The target is a DUF493 domain-containing protein from an unclassified member of Candidatus Omnitrophota, and the sequence used may be just one domain of it. Its binding site spans several strands, a polar loop and part of a helix. The binder is a nanobody of 116 residues.

Target sequence: MSERLPSVPKLQFPIICHYRIIAVNRNEISVDIESVLKKFEVKTKLQDGNKSNKSNYLSFGVDINVKSKEEMCKVNSDLLNVEGVKMVL

Starting nanobody: EVQLVESGGGLVQAGGSLRLFCAASGFTLSTAHTAWLRQAPGKRREWVALIYDDGDTLYADSVKDRFTISRDNAKNTVSLQMNSLKPEDTAIYFCARESYGYLALWGQGTQVTVSS

Here is the predicted structure of the unmutated complex.
């Protein structure tokens, strides 16, 4: 089970999940991420975070109201399928 | 067989410094992306710092310029140097390794308590 926590407590949906997305620093990376997010109930707009020390990576933050375990998994997989997304924390 | 073990936690005065260590066994850290995270009582776990296999580093806003993540390939350890510590830095600190886009392998955590 690939979750962002070492143990996942019993979850009661819907819940607001706080995502940190780590991606390569490329043109239109935020646009491509936002395109995926349109499928979900976003509670905060995609927030630009820090750039890595060598500028190879960017972080982004977003809060999503997740309706089920199945949707939680789909958020993770859809984000990781964006070219250049390396991690969803 | 494969594990991460944190150490170096303790009680420190505000404004002080502390160095945490994360030792890996069963795999080589230089080929992995490794993160530090923390969880304060009653709060969600939050990401703190990340070091990539290529050596690039990334920090959360709350710790940028105060904390430094580094890797010692000879000792197969990742460390977190924490300077200018504040009471809000009080938390259990975990190191974790990325697998397939997720943080999948976790240590047991080490407690850091910053007193005023």
């Amino acid at each position: 089970m690939s979750e962002r926590l070492p143990s996942v407590p019993k979850l009661q949906f819907p819940i607001i999940c706080h995502y940190r997305i780590i991606a390569v620093n490329r043109n239109e990376i935020s646009v491509d991420i936002e395109s995926v997010l349109k499928k979900f109930e976003v509670k905060t707009k995609l927030q630009d975070g820090n750039k890595s020390n060598k500028s190879n990576y960017l972080s982004f933050g977003v809060d999503i109201n997740v309706k089920s375990k199945e949707e939680m998994c789909k958020v993770n997989s859809d984000l990781l399928n964006v070219e250049g997304v390396k991690m969803v924390l | 067989e494969v594990q991460l073990v944190e150490s170096g936690g303790g009680l420190v005065q505000a404004g002080g410094s502390l160095r945490l260590f994360c030792a890996a066994s069963g795999f080589t850290l230089s080929t992995a992306h490794t993160a530090w995270l923390r969880q304060a009582p009653g709060k969600r776990r939050e990401w703190v710092a990340l070091i990539y296999d290529d050596g690039d580093t990334l920090y959360a806003d709350s710790v940028k310029d105060r904390f430094t993540i580094s890797r010692d390939n000879a000792k197969n350890t990742v460390s977190l140097q924490m300077n200018s510590l504040k009471p809000e830095d009080t938390a259990i600190y975990f190191c974790a390794r990325e697998s397939y886009g997720y943080l999948a392998l976790w240590g047991q955590g080490t407690q850091v308590t910053v007193s005023s």

Numbering runs sequentially along each chain and follows no antibody scheme. All structures and binding outcomes here are predictions, with no experimental measurement behind them.

At the start, the nanobody's CDR2 lies against target Ile22 and the stretch from Asn50 to Tyr57. CDR1 meets target Met87, while CDR3 reaches the strand from Met87 to Leu89 and the helix residues Asn76 and Leu80. Each round makes a substitution in the best design so far and is judged against that design.

The first round makes p.His33Pro in CDR1, where the histidine rests against target Met87. Following the substitution, the complex is predicted to be more stable, and the proline is kept. It still touches Met87, which binder Leu103 now reaches too. A compact, nonpolar ring may suit the methionine and leave room for neighboring side chains to close around it.

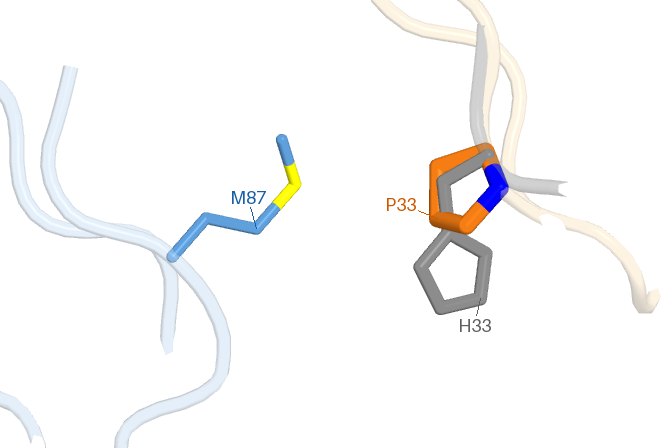
The site of p.His33Pro beside target Met87, with the old side chain in gray, the new one in orange and target residues in blue. Only one of the repeated predictions is pictured each time, with dashes for its possible hydrogen bonds; the text goes by what most predictions agree on, which may be fewer bonds.

Round 2 tests p.Glu98Arg in CDR3, at a glutamate that also lies against target Met87. The binder bearing it is predicted to stick far worse than the best design so far, so glutamate stays. Arg98 only grazes target Leu80, Lys86 and Met87, and the pose shifts. Binder Asp53 gains a salt bridge to target Lys86, but binder Pro33 and Leu50 lose Met87. A long, positive side chain probably fits poorly so near the lysine.

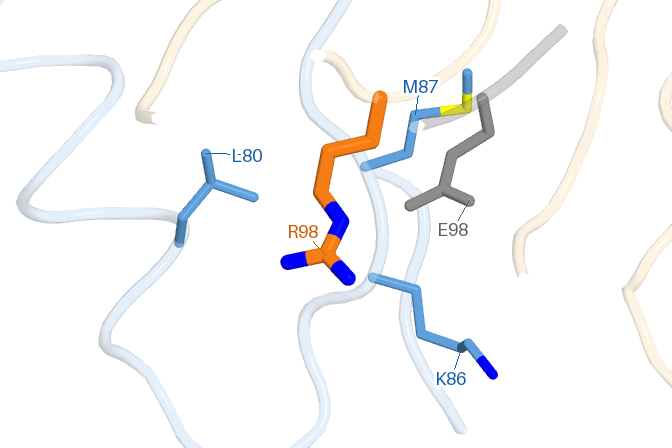
The site of p.Glu98Arg with target Leu80, Lys86 and Met87.

Round 3 makes p.Asp56Ser in CDR2. The aspartate hydrogen-bonds to target Ser52 and Asn56 and to the backbone of Asn53, Lys54 and Asn56, while touching Lys54 and Tyr57. For binding, the computed result is a large loss, and the serine is discarded. It retains only a hydrogen bond to Asn56 and contact with Tyr57. A short hydroxyl side chain apparently cannot replace a carboxylate that accepts hydrogen bonds from all around the loop.

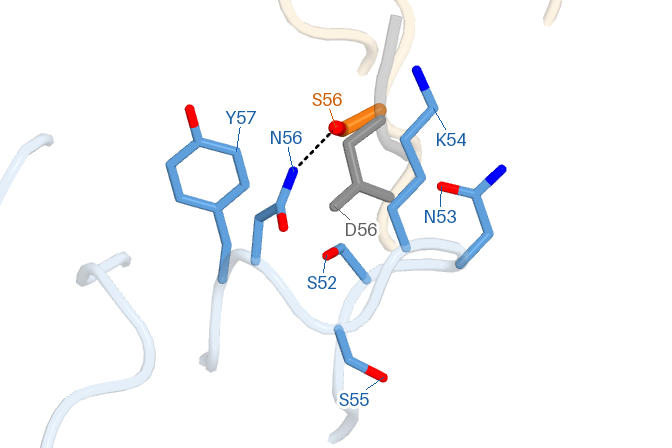
The site of p.Asp56Ser with the target stretch from Ser52 to Tyr57.

Round 4 introduces p.Gly101Asn in CDR3, where the glycine forms a backbone-to-backbone hydrogen bond with target Val88. The variant is predicted to bind far worse and is set aside. The binder shifts, and Asn101 bonds to target Glu3 instead. Binder Trp47 loses target Leu89, and binder Pro33 loses target Met87. The close approach of the backbones may leave no room for a side chain.

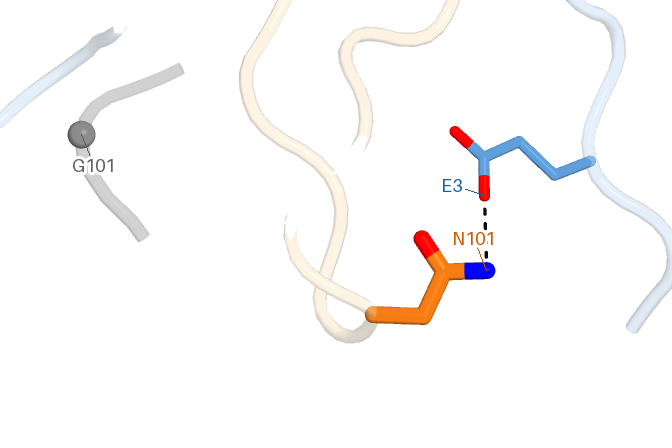
The site of p.Gly101Asn with target Glu3, the old binder overlaid on the new pose.

Round 5 returns to CDR1 with p.Pro33Tyr, replacing the proline that touches target Met87. This substitution greatly weakens predicted affinity, so proline remains. Tyrosine touches Met87 as well, and the contacts do not explain the loss. Since proline also outperforms histidine, the position may prefer a small ring to an aromatic one.

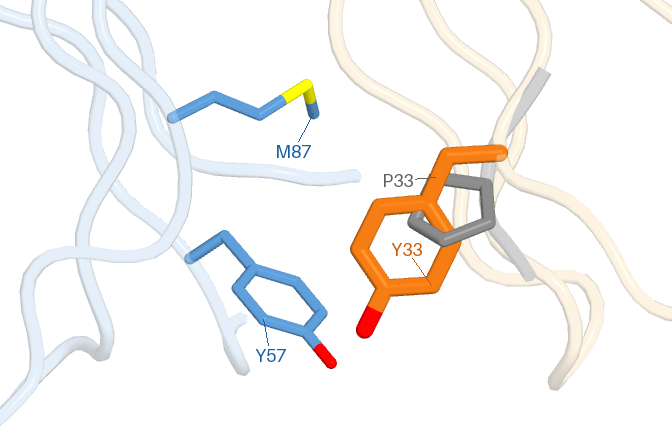
The site of p.Pro33Tyr with target Tyr57 and Met87.

Round 6 tries p.Asp56Tyr, at the aspartate bonded into the target's polar loop. Modelling suggests that it severely hinders recognition of the target, and aspartate is retained. Tyr56 merely leans on target Asn50 in a shifted pose, while binder Asp54 and Thr57 lose their hydrogen bonds to target Tyr57 and Asn53, respectively. With both serine and tyrosine faring badly, the loop seems to need the carboxylate's shape and charge.

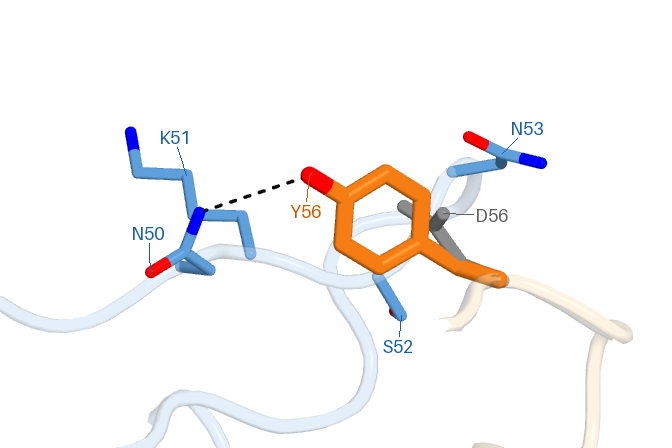
The site of p.Asp56Tyr with target Asn50, Lys51, Ser52 and Asn53, the old binder overlaid on the new pose.

Round 7 makes p.Tyr52Met in CDR2, where the tyrosine now lies against target Tyr57 and Lys86. After this change, the modelled complex is more stable, and methionine joins Pro33 in the best design so far. Met52 keeps the contact with Tyr57 and exchanges Lys86 for Ile22. Its flexible, nonpolar chain probably settles onto this hydrophobic patch more easily than a rigid ring does.

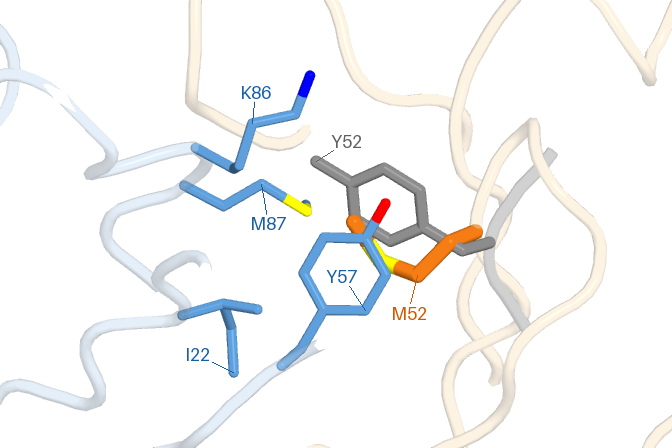
The site of p.Tyr52Met with target Ile22, Tyr57, Lys86 and Met87.

Round 8 tests p.Gly55Met, at a CDR2 glycine that only brushes target Lys54. The binder carrying it is expected to stick about as well as the best design so far, and glycine stays. Met55 finds no lasting contact with the target, which likely explains why it adds nothing.

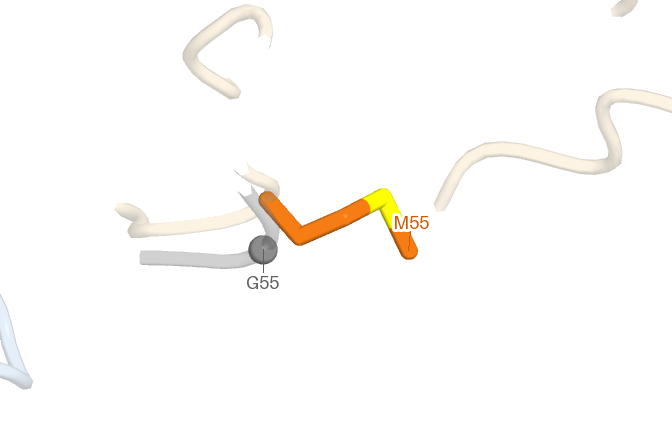
The site of p.Gly55Met, with no target residue near enough to be drawn.

Round 9 makes p.Gly101Ala, adding a methyl group to the residue whose backbone bonds to target Val88. The predicted result for binding is a loss, and the alanine is dropped. The pose shifts, Ala101 meets target Tyr19, and the Val88 bond disappears. Binder Glu98 and Leu103 lose target Met87, and Leu103 also loses target Leu89. The penalty is milder than with asparagine, but even a methyl group appears to disturb the backbone pairing.

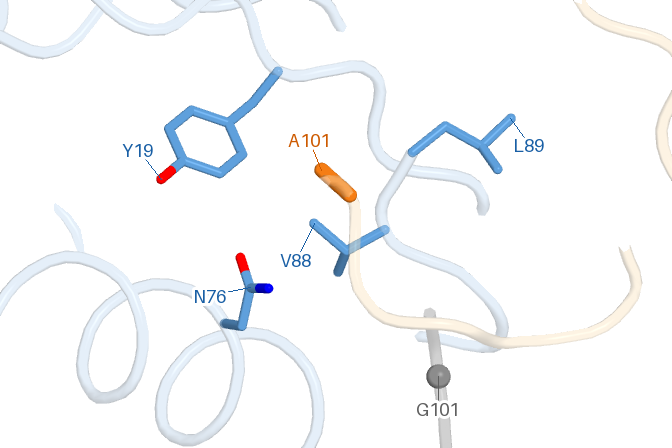
The site of p.Gly101Ala with target Tyr19, Asn76, Val88 and Leu89, the old binder overlaid on the new pose.

Round 10 introduces p.Glu98Ile, at the glutamate beside target Met87. The variant is predicted to bind about as well and is not adopted. Isoleucine keeps the Met87 contact, although binder Leu103 loses its own, and binder Met52 loses target Ile22. A negative charge thus seems dispensable here, and arginine's penalty more likely reflects its length or positive charge.

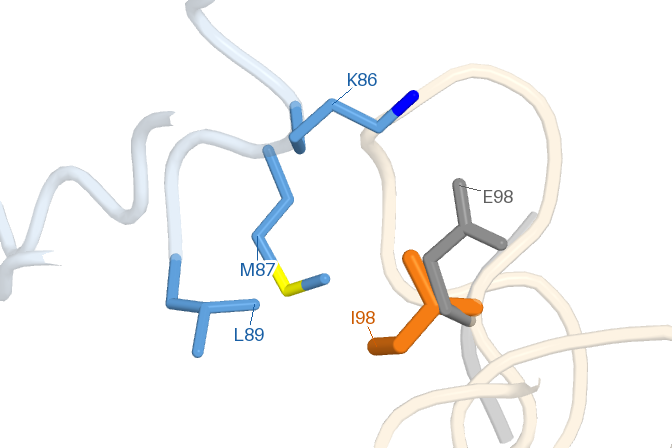
The site of p.Glu98Ile with target Lys86, Met87 and Leu89.

Round 11 tries p.Asp54Trp in CDR2, where the aspartate touches and hydrogen-bonds to target Tyr57. The substitution sharply weakens computed affinity, so aspartate stays. Trp54 scarcely reaches target Lys54, and the binder shifts. Binder Asp56 loses its bonds to the backbone of target Asn53 and Lys54, and binder Met52 leaves target Ile22. The bulky indole probably both removes a polar anchor and unseats its neighbors.

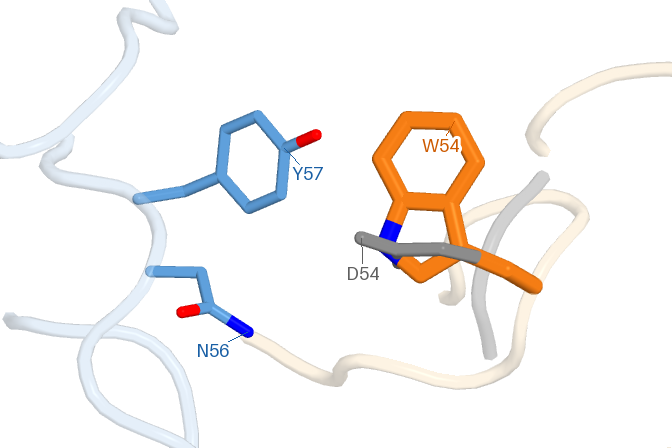
The site of p.Asp54Trp with target Asn56 and Tyr57.

Round 12 makes p.Tyr102Leu in CDR3. In the best design so far, this tyrosine makes only glancing contact with target Val88. The model suggests that the change enhances recognition, and leucine is carried forward alongside Pro33 and Met52. Leu102 nestles against target Asn76, Leu80 and Val88. Its branched, nonpolar side chain appears to fit between helix and strand better than a flat ring.

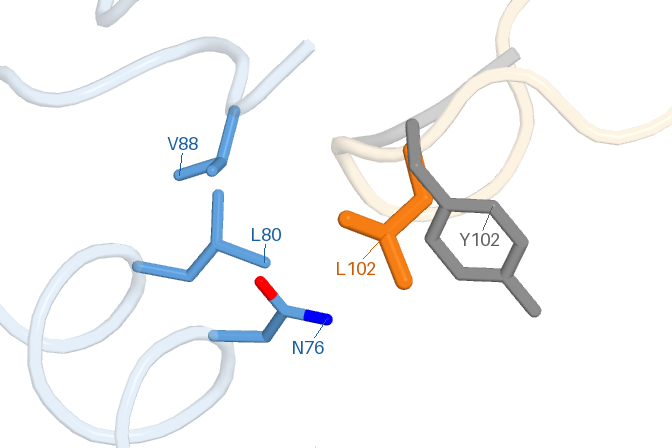
The site of p.Tyr102Leu with target Asn76, Leu80 and Val88.

Round 13 tests p.Leu102His, at the leucine now lodged against target Asn76, Leu80 and Val88. Following the substitution, the complex is predicted to be less stable, and leucine remains. Histidine only skims Asn76. Like tyrosine, it is flat and carries polar atoms, which probably suits the Leu80 and Val88 surface poorly.

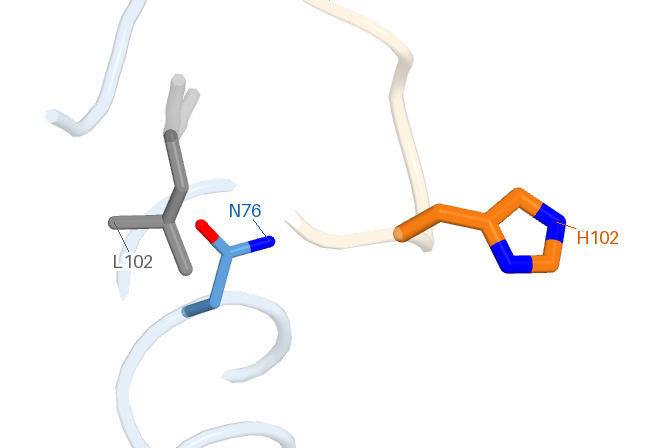
The site of p.Leu102His with target Asn76, the old binder overlaid on the new pose.

Round 14 makes p.Gly55Tyr, at the glycine on the fringe of target Lys54. The binder bearing it is predicted to stick worse than the best design so far, so glycine is kept. Tyrosine makes the same faint contact, leaving the loss unexplained. Because methionine is tolerated, the position does not seem to require glycine as such.

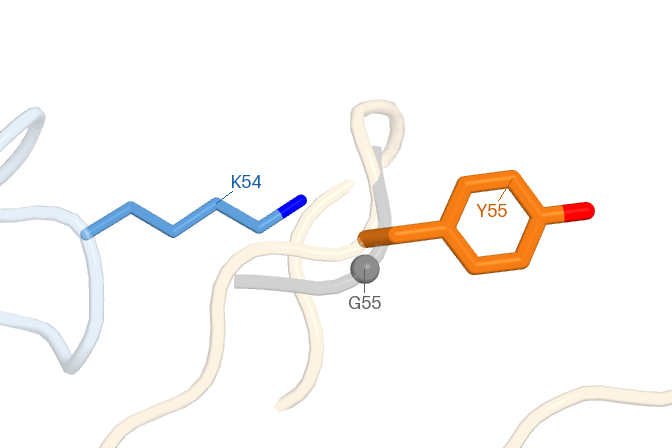
The site of p.Gly55Tyr with target Lys54.

Round 15 introduces p.Tyr59Ala in CDR2, where the tyrosine has only marginal contact with target Asn50. For binding, the computed result is parity, and tyrosine stays. Alanine is just as marginal, while binder Thr57 gains a hydrogen bond to target Asn53. The aromatic ring apparently contributes little to the interface.

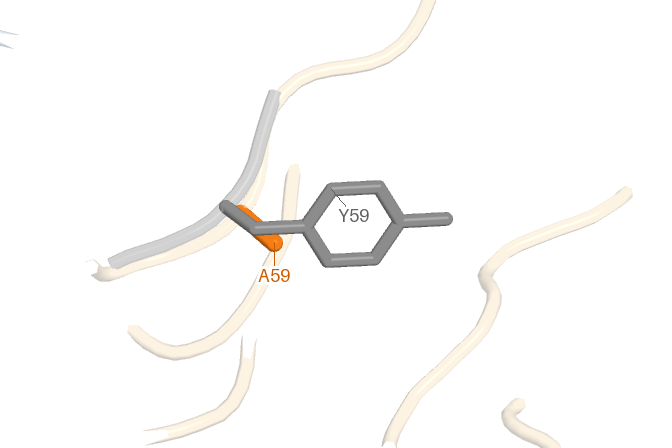
The site of p.Tyr59Ala, with no target residue near enough to be drawn.

Round 16 tries p.Leu103Pro in CDR3, where the leucine rests on target Met87 and Leu89. The variant is predicted to bind worse and is not kept. Pro103 has no persistent target contact, the pose shifts, and binder Gly101 loses its backbone bond to target Val88. Proline probably both gives up the leucine's hydrophobic reach and bends the loop away from the strand.

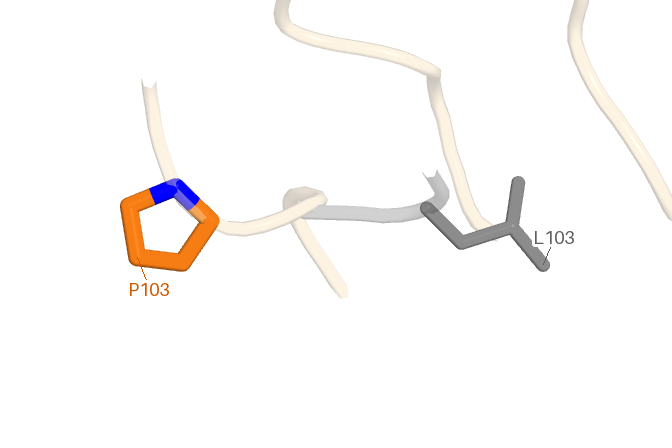
The site of p.Leu103Pro, the old binder overlaid on the new pose, with no target residue near enough to be drawn.

The best design overall is that of round 12, carrying p.His33Pro, p.Tyr52Met and p.Tyr102Leu. It is predicted to bind far better than the starting nanobody, and its interface is modelled with confidence.

Final nanobody: EVQLVESGGGLVQAGGSLRLFCAASGFTLSTAPTAWLRQAPGKRREWVALIMDDGDTLYADSVKDRFTISRDNAKNTVSLQMNSLKPEDTAIYFCARESYGLLALWGQGTQVTVSS

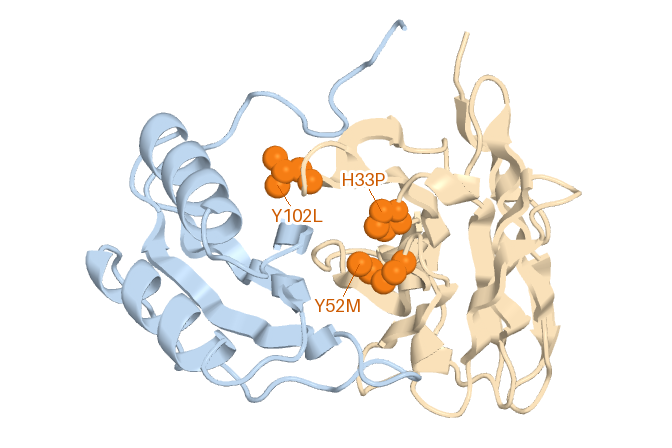
The whole final complex, with the target in pale blue, the binder in pale orange and the side chains that differ from the start as orange spheres.

The predictions favor a binder that covers this target's hydrophobic strand surface with nonpolar side chains of modest size. Binder Pro33 meets target Met87, Met52 meets Ile22 and Tyr57, Leu102 sits between Leu80 and Val88, and Leu103 covers Met87 and Leu89. Binder Trp47, Leu50 and Leu58 add to this coverage but remain untested.

The predictions also favor keeping the polar anchors: binder Asp56 in the target loop from Ser52 to Asn56, binder Asp54 against target Tyr57, and binder Gly101 paired with the backbone of target Val88. There is some latitude at binder position 98, which takes glutamate or isoleucine, at 55, which takes glycine or methionine, and at 59, which takes tyrosine or alanine. The choices they disfavor are aromatic rings at 33, 52, 54, 55 and 102, serine or tyrosine at 56, arginine at 98, even a small side chain at 101, and proline at 103.